# Side-chain swaps at a nanobody interface with a cyanobacterial peptidase M15A domain protein

Target, a peptidase M15A C-terminal domain-containing protein from Cyanophyceae: MRINLNSAIIPDGNFYWHEATRNGERMPESLDVERNIIKIAQALEEVREFLGNKPMRIHSWYRPPRINRAVGGASHSRHILGDAVDFSIPGENPLAIYDKLDEWWGNRGGLGKSSTFTHIDLRGTRSRWTY

Starting nanobody (VHH): DVQLQASGGGSVQAGGSLRLSCVASQNVDSFRSIGWYRQVPGSQRERVALIIPGKILYAGSVEGRFTISRDNAKNSIYLQMNNLKPEDSAVYYCRALGSRIYWGQGTQVTVSS

Structure prediction before any mutation:
Amino acid sequence: MRINLNSAIIPDGNFYWHEATRNGERMPESLDVERNIIKIAQALEEVREFLGNKPMRIHSWYRPPRINRAVGGASHSRHILGDAVDFSIPGENPLAIYDKLDEWWGNRGGLGKSSTFTHIDLRGTRSRWTY
Amino acid sequence: DVQLQASGGGSVQAGGSLRLSCVASQNVDSFRSIGWYRQVPGSQRERVALIIPGKILYAGSVEGRFTISRDNAKNSIYLQMNNLKPEDSAVYYCRALGSRIYWGQGTQVTVSS
């Protein structure tokens, strides 16, 4: 498998491999992680549409276990699996973004809120928290 | 591969109506989203109407005037455009989100004052 950092993860999409990998510093360590990055990228295209097609700033995506531990991430963080994203939309309150997503995202996964970013993931069950 | 075939564009005077159609090569409910975008030259494509799981989303400028609908038996979606205004003039695109983003060919809508 070959990842081009300047390619969109979803062809013609809005999210790029350099965003998922922090400019290649955090390359997927398995095909499962790569697949999970693609899955959440597909969902993020839908999330972007739901939120009004505004540019989304990616704060964090894939975090290899060592990086996750270094930044104080939970030991079972979905960022380790590659199917979680922390994002914001310039000019929008991340807490309000969380509120908009809550019911609609539903049981597809987790949402976390903070004053600086919104966390979303595909854990497959409803989980909600405040940072 | 997914194909989207859009039709129904044309010229109409302000206050008139048009109906756009988009036929997909698969069941429209199989997409993560499907709907209509539009673009005027020199501008970005903007969402007009979109079907997503559990919701229908409209651009504020068209709400109350445009209605998106689907016919699963015909693998089709429609955009009924009523009370058309000159600012609705654009190329209209059918767009679906599945495993990737799919775009149909544009259909021109021209509304004269």

## The site

The starting binder lay against a target helix bearing Q42, E45, E46, E49 and F50, a largely acidic surface that adjoined target W104 and loop residues P11, N53 and R108. Binder R32 in CDR1 formed a salt bridge with target E46, and binder R95 in CDR3 formed another with target E49. CDR2 covered the two aromatic residues, while framework residues Y37 and R47 added hydrogen bonds.

All structures and binding effects described here were computed, and none was measured. Numbering is sequential along each chain and follows no antibody scheme. Each step applied one or more swaps to the working design, the best binder up to that point, and was compared with it.

## CDR3 positions 97 and 101

Step 1, L97→M, was computed to be strongly favorable. The leucine had rested against target E45 and E46, whereas the longer, unbranched methionine lay against Q42 and E45. Target E49 gained a hydrogen bond from binder Y37, a salt bridge from R47 and contact with L57, but lost its bond to S33. Binder R32 was no longer near the like charge of target R108, and the binder S99 backbone lost its bond to target Q42. The benefit may have come from this wider rearrangement as much as from methionine itself. M97 entered the working design.

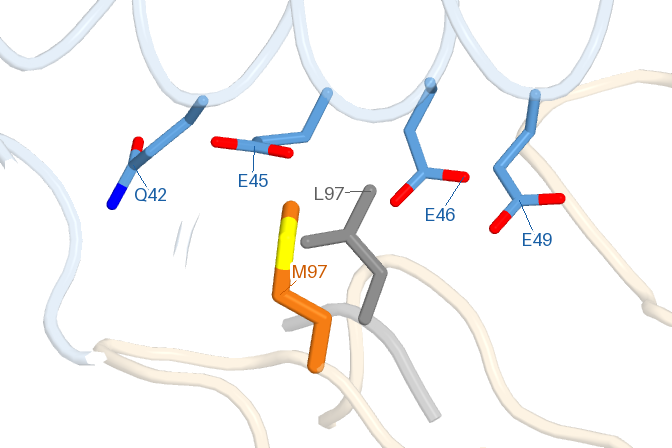
L97→M with target Q42, E45, E46 and E49, showing the old side chain in gray, the new one in orange and target residues in blue. The close-ups each come from a single predicted structure, whose polar contacts are dashed; the text counts only contacts that most of the models share.

In step 2, I101→K gave a variant predicted to bind much more weakly. The isoleucine had only grazed target P11, D12 and G13. Lysine might have seemed a suitable partner for that aspartate, but the variant could not be placed reliably on the target, so no particular contact could be blamed. I101 was retained.

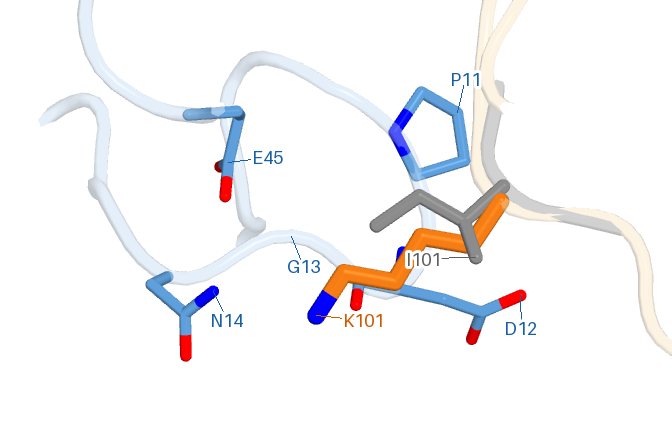
I101→K, with the variant laid onto the earlier design's pose, beside target P11, D12, G13, N14 and E45.

## CDR1 and CDR2 position 53

Step 3 combined F31→L in CDR1 with P53→S in CDR2, and the pair was computed to be favorable. Neither residue at position 31 made steady contact with the target. The proline had touched target E46 and bonded through its backbone to target W104. Serine instead hydrogen-bonded to E46 and lay against W104.

Elsewhere, binder R32 gained a hydrogen bond to target Q42, while target E49 regained its bond to binder S33 and packed against binder Y37. The same glutamate lost its salt bridge with binder R47 and its contact with L57, and binder M97 left target Q42. A hydroxyl plausibly suited the neighboring carboxylate better than a proline ring did, although this step alone could not separate the swaps. Both were carried forward.

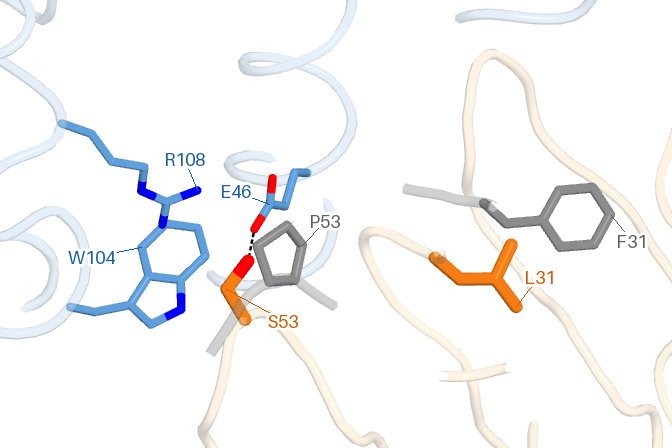
P53→S and F31→L, shown with target E46, W104 and R108.

Predicted binding was essentially unchanged by V28→I in step 4. This CDR1 position had no lasting contact with the target before or after the added carbon. The hydrogen bond from binder R32 to target Q42 and a contact between binder M97 and target E49 disappeared at no evident cost. The working design kept V28.

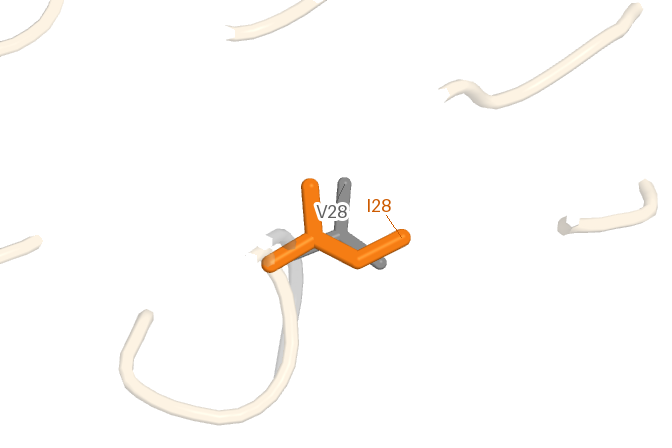
V28→I, with no target residue close enough to be drawn.

## CDR2 and CDR3 along the target helix

Step 5, S99→T in CDR3, was computed to be neutral. Both residues merely brushed target I10 and Q42, so the extra methyl group apparently found little to pack against. Serine stayed.

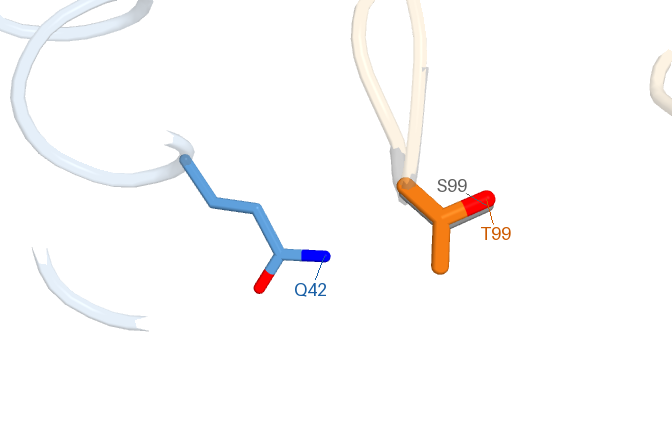
S99→T beside target Q42.

With I52→V in step 6, the nanobody was predicted to bind far more weakly. This CDR2 isoleucine had spanned target E46, F50 and W104. Valine, one carbon smaller, kept the contacts with E46 and W104 and the backbone hydrogen bond to W104, but no longer reached F50. Binder Y37 also lost its bond and packing with target E49, and binder R47 lost its bond to the target F50 backbone, although binder M97 regained contact with target Q42. The full length of isoleucine seemed necessary to fill the space beside the aromatic rings, and I52 was kept.

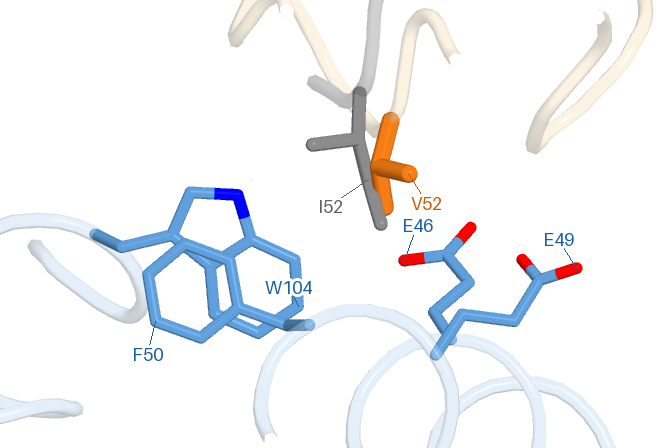
I52→V among target E46, E49, F50 and W104.

Step 7 restored the original CDR3 residue through M97→L, which was computed to be favorable. Methionine had by then been touching target E45, E46 and E49, and leucine touched only the first two. Binder I52 gained contact with target E49, while binder R32 lost its hydrogen bond to target Q42. The preference seen in step 1 was thus reversed. The contacts did not clearly explain why, but the intervening swaps at positions 31 and 53 may have altered which hydrophobic shape fitted best. L97 was adopted.

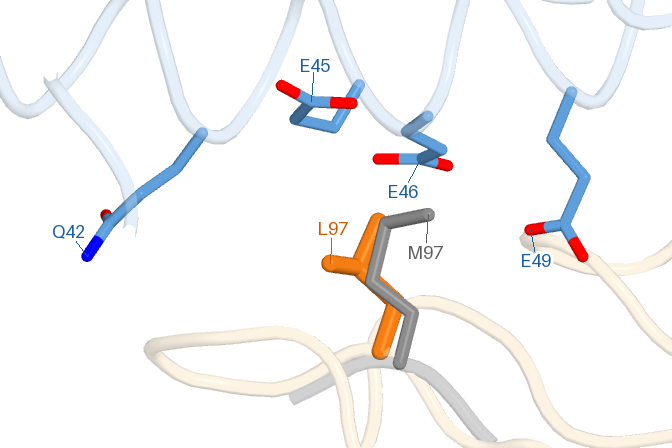
M97→L with target Q42, E45, E46 and E49.

In step 8, the CDR2 swap L57→I made no appreciable difference to predicted binding. Both isomers leaned on target F50, suggesting that this contact tolerated either branching pattern. The swap was not retained.

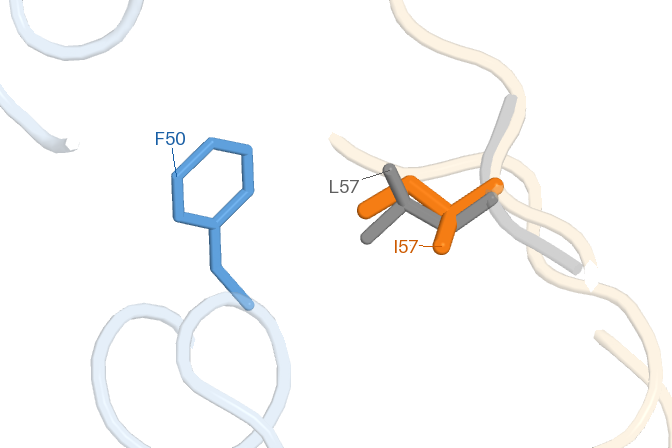
L57→I next to target F50.

Step 9 introduced S99→E, and the variant was predicted to bind about as tightly as the working design. Serine and glutamate each hydrogen-bonded to target Q42 through the backbone, which probably explained why a longer, charged side chain mattered so little. S99 remained.

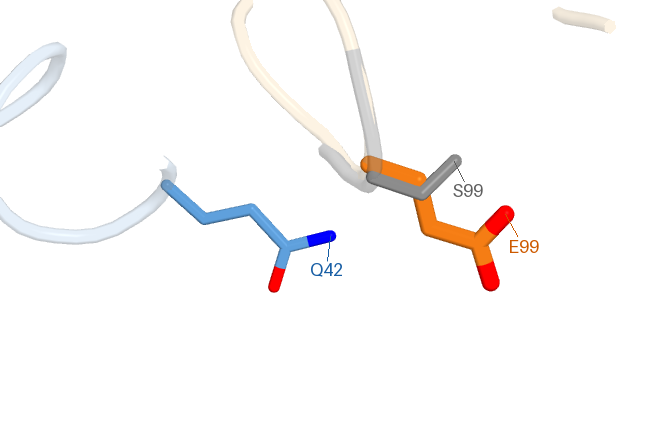
S99→E beside target Q42.

## Basic residues of CDR3 and CDR2

The swap in step 10, R95→F, was computed to be strongly unfavorable. Phenylalanine still touched target E49 but could not replace the arginine's salt bridge. Hydrogen bonds from binder Y37 to target E49 and from the binder I52 backbone to target W104 were also lost. The likely cost was placing a nonpolar ring against a carboxylate that had been paired with a positive charge. R95 was kept.

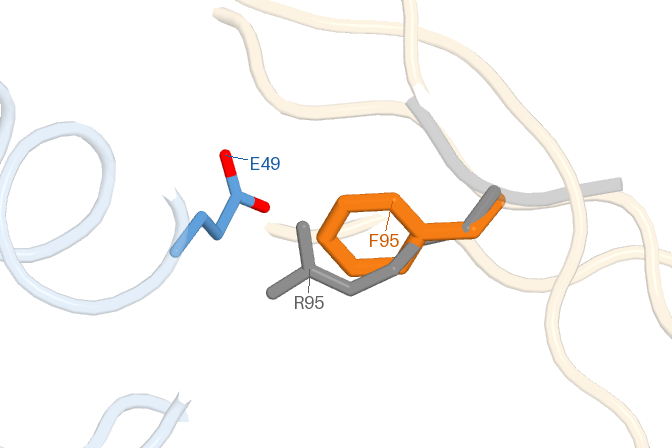
R95→F with target E49.

Step 11 paired K55→M with R95→A, yielding a binder predicted to bind much more weakly. It also adopted a different pose. The CDR2 lysine had lain against target W104, whereas methionine met target R35, I38 and K39. Alanine at position 95 gave up the salt bridge to target E49 and made no steady contact. Loss of that bridge was a plausible cause in light of step 10, but the contribution of K55→M was not isolated. Neither swap was carried forward.

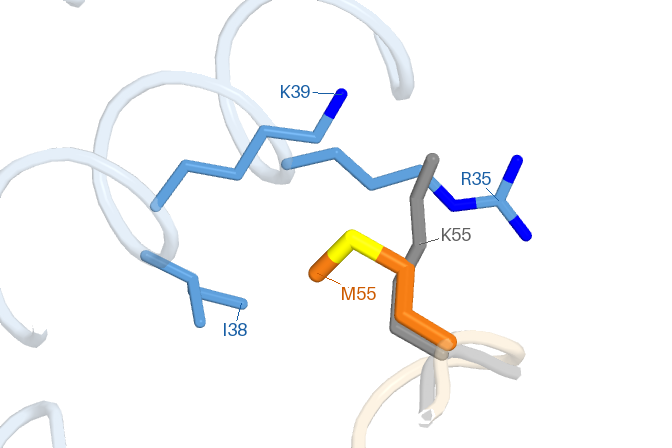
K55→M, with the old binder laid onto the new pose, beside target R35, I38 and K39.

## Loop positions 31, 52 and 99

Together, L31→F and S99→E were computed to be neutral in step 12. Position 31 still lacked steady target contact, and position 99 kept its backbone bond to target Q42. Because S99→E alone had also been neutral, restoring phenylalanine appeared to matter little, which pointed to P53→S as the likely source of the gain in step 3. The working design was left as it was.

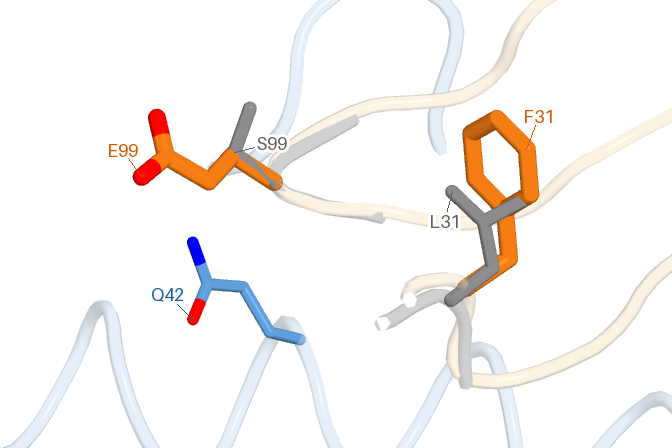
S99→E and L31→F, shown with target Q42.

Step 13 repeated I52→V, now alongside L97, and the swap was computed to be unfavorable. Isoleucine had contacted target E46, E49, F50 and W104. Valine lost E49 and F50 while preserving the backbone bond to W104. Binder K55 gained contact with target F50, which may have helped make the penalty smaller than in step 6. Isoleucine was again retained.

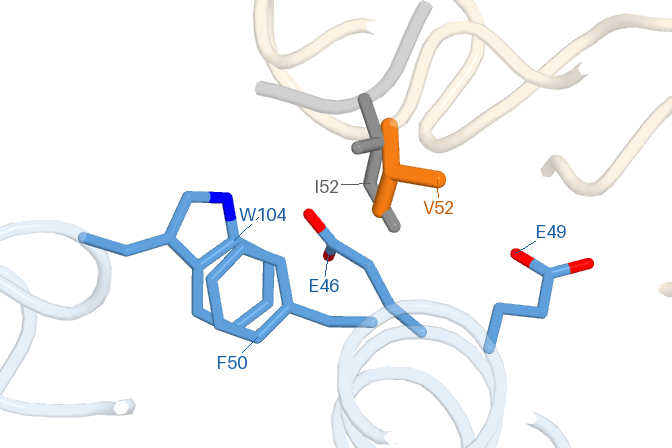
I52→V with target E46, E49, F50 and W104.

After S99→F in step 14, predicted binding stayed about level. The backbone bond to target Q42 was lost, and the ring only skimmed target I10 and Q42. Binder I52 also lost contact with target E49. Even a large side chain apparently found no useful surface here, and it was not adopted.

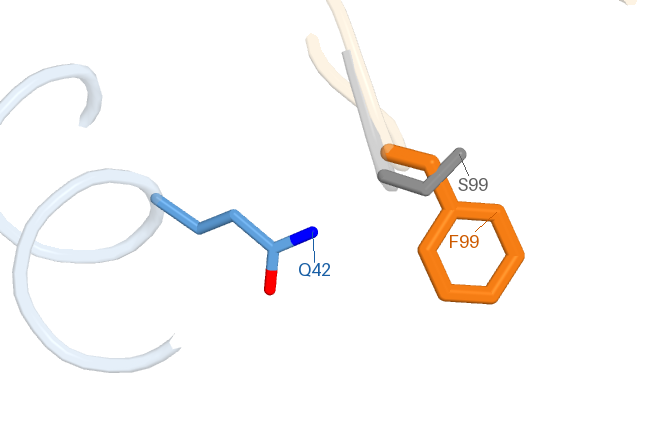
S99→F beside target Q42.

Step 15 applied S99→T to the working design, with little computed effect. The serine's backbone bond to target Q42 gave way to glancing contact with target I10 and Q42, suggesting again that this bond contributed little. S99 was kept.

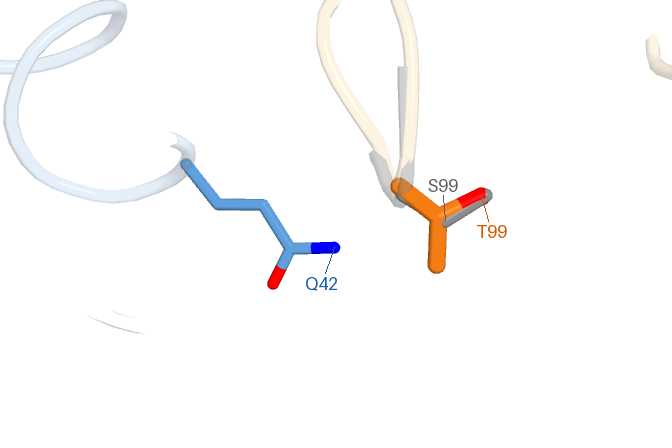
S99→T next to target Q42.

## The whole interface

The best design overall was the one produced in step 7: DVQLQASGGGSVQAGGSLRLSCVASQNVDSLRSIGWYRQVPGSQRERVALIISGKILYAGSVEGRFTISRDNAKNSIYLQMNNLKPEDSAVYYCRALGSRIYWGQGTQVTVSS

It differed from the start only by F31→L and P53→S, yet was predicted to bind much more tightly, with a confidently modelled interface. Binder S53 hydrogen-bonded to target E46 and R108 and rested against target W104.

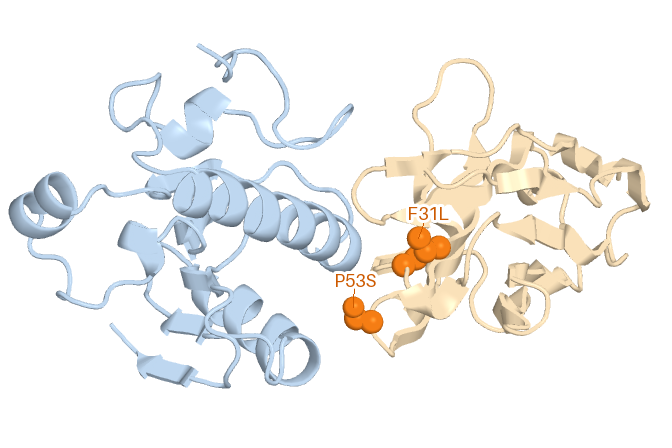
The final complex, with the target in pale blue, the binder in pale orange and the side chains that differ from the start as orange spheres.

The predictions favored a binder that gave the target's acidic helix charged and polar partners. Target E49 was held by a salt bridge from binder R95 and hydrogen bonds from binder S33 and Y37. Target E46 was paired with binder R32 and a small hydroxyl-bearing residue at position 53. Of these binder positions, 32, 33 and 37 were never varied, so their importance was inferred from contacts alone.

Against target F50 and W104, the predictions favored isoleucine at binder position 52, supported by either leucine or isoleucine at 57. Position 97 accommodated a hydrophobic side chain beside target E45, with the choice of leucine or methionine depending on the rest of the binder. The swaps tried at 28, 31 and 99 offered no evident gain. The changes to avoid, as computed, were removing the arginine at 95, shortening I52 to valine and placing lysine at 101.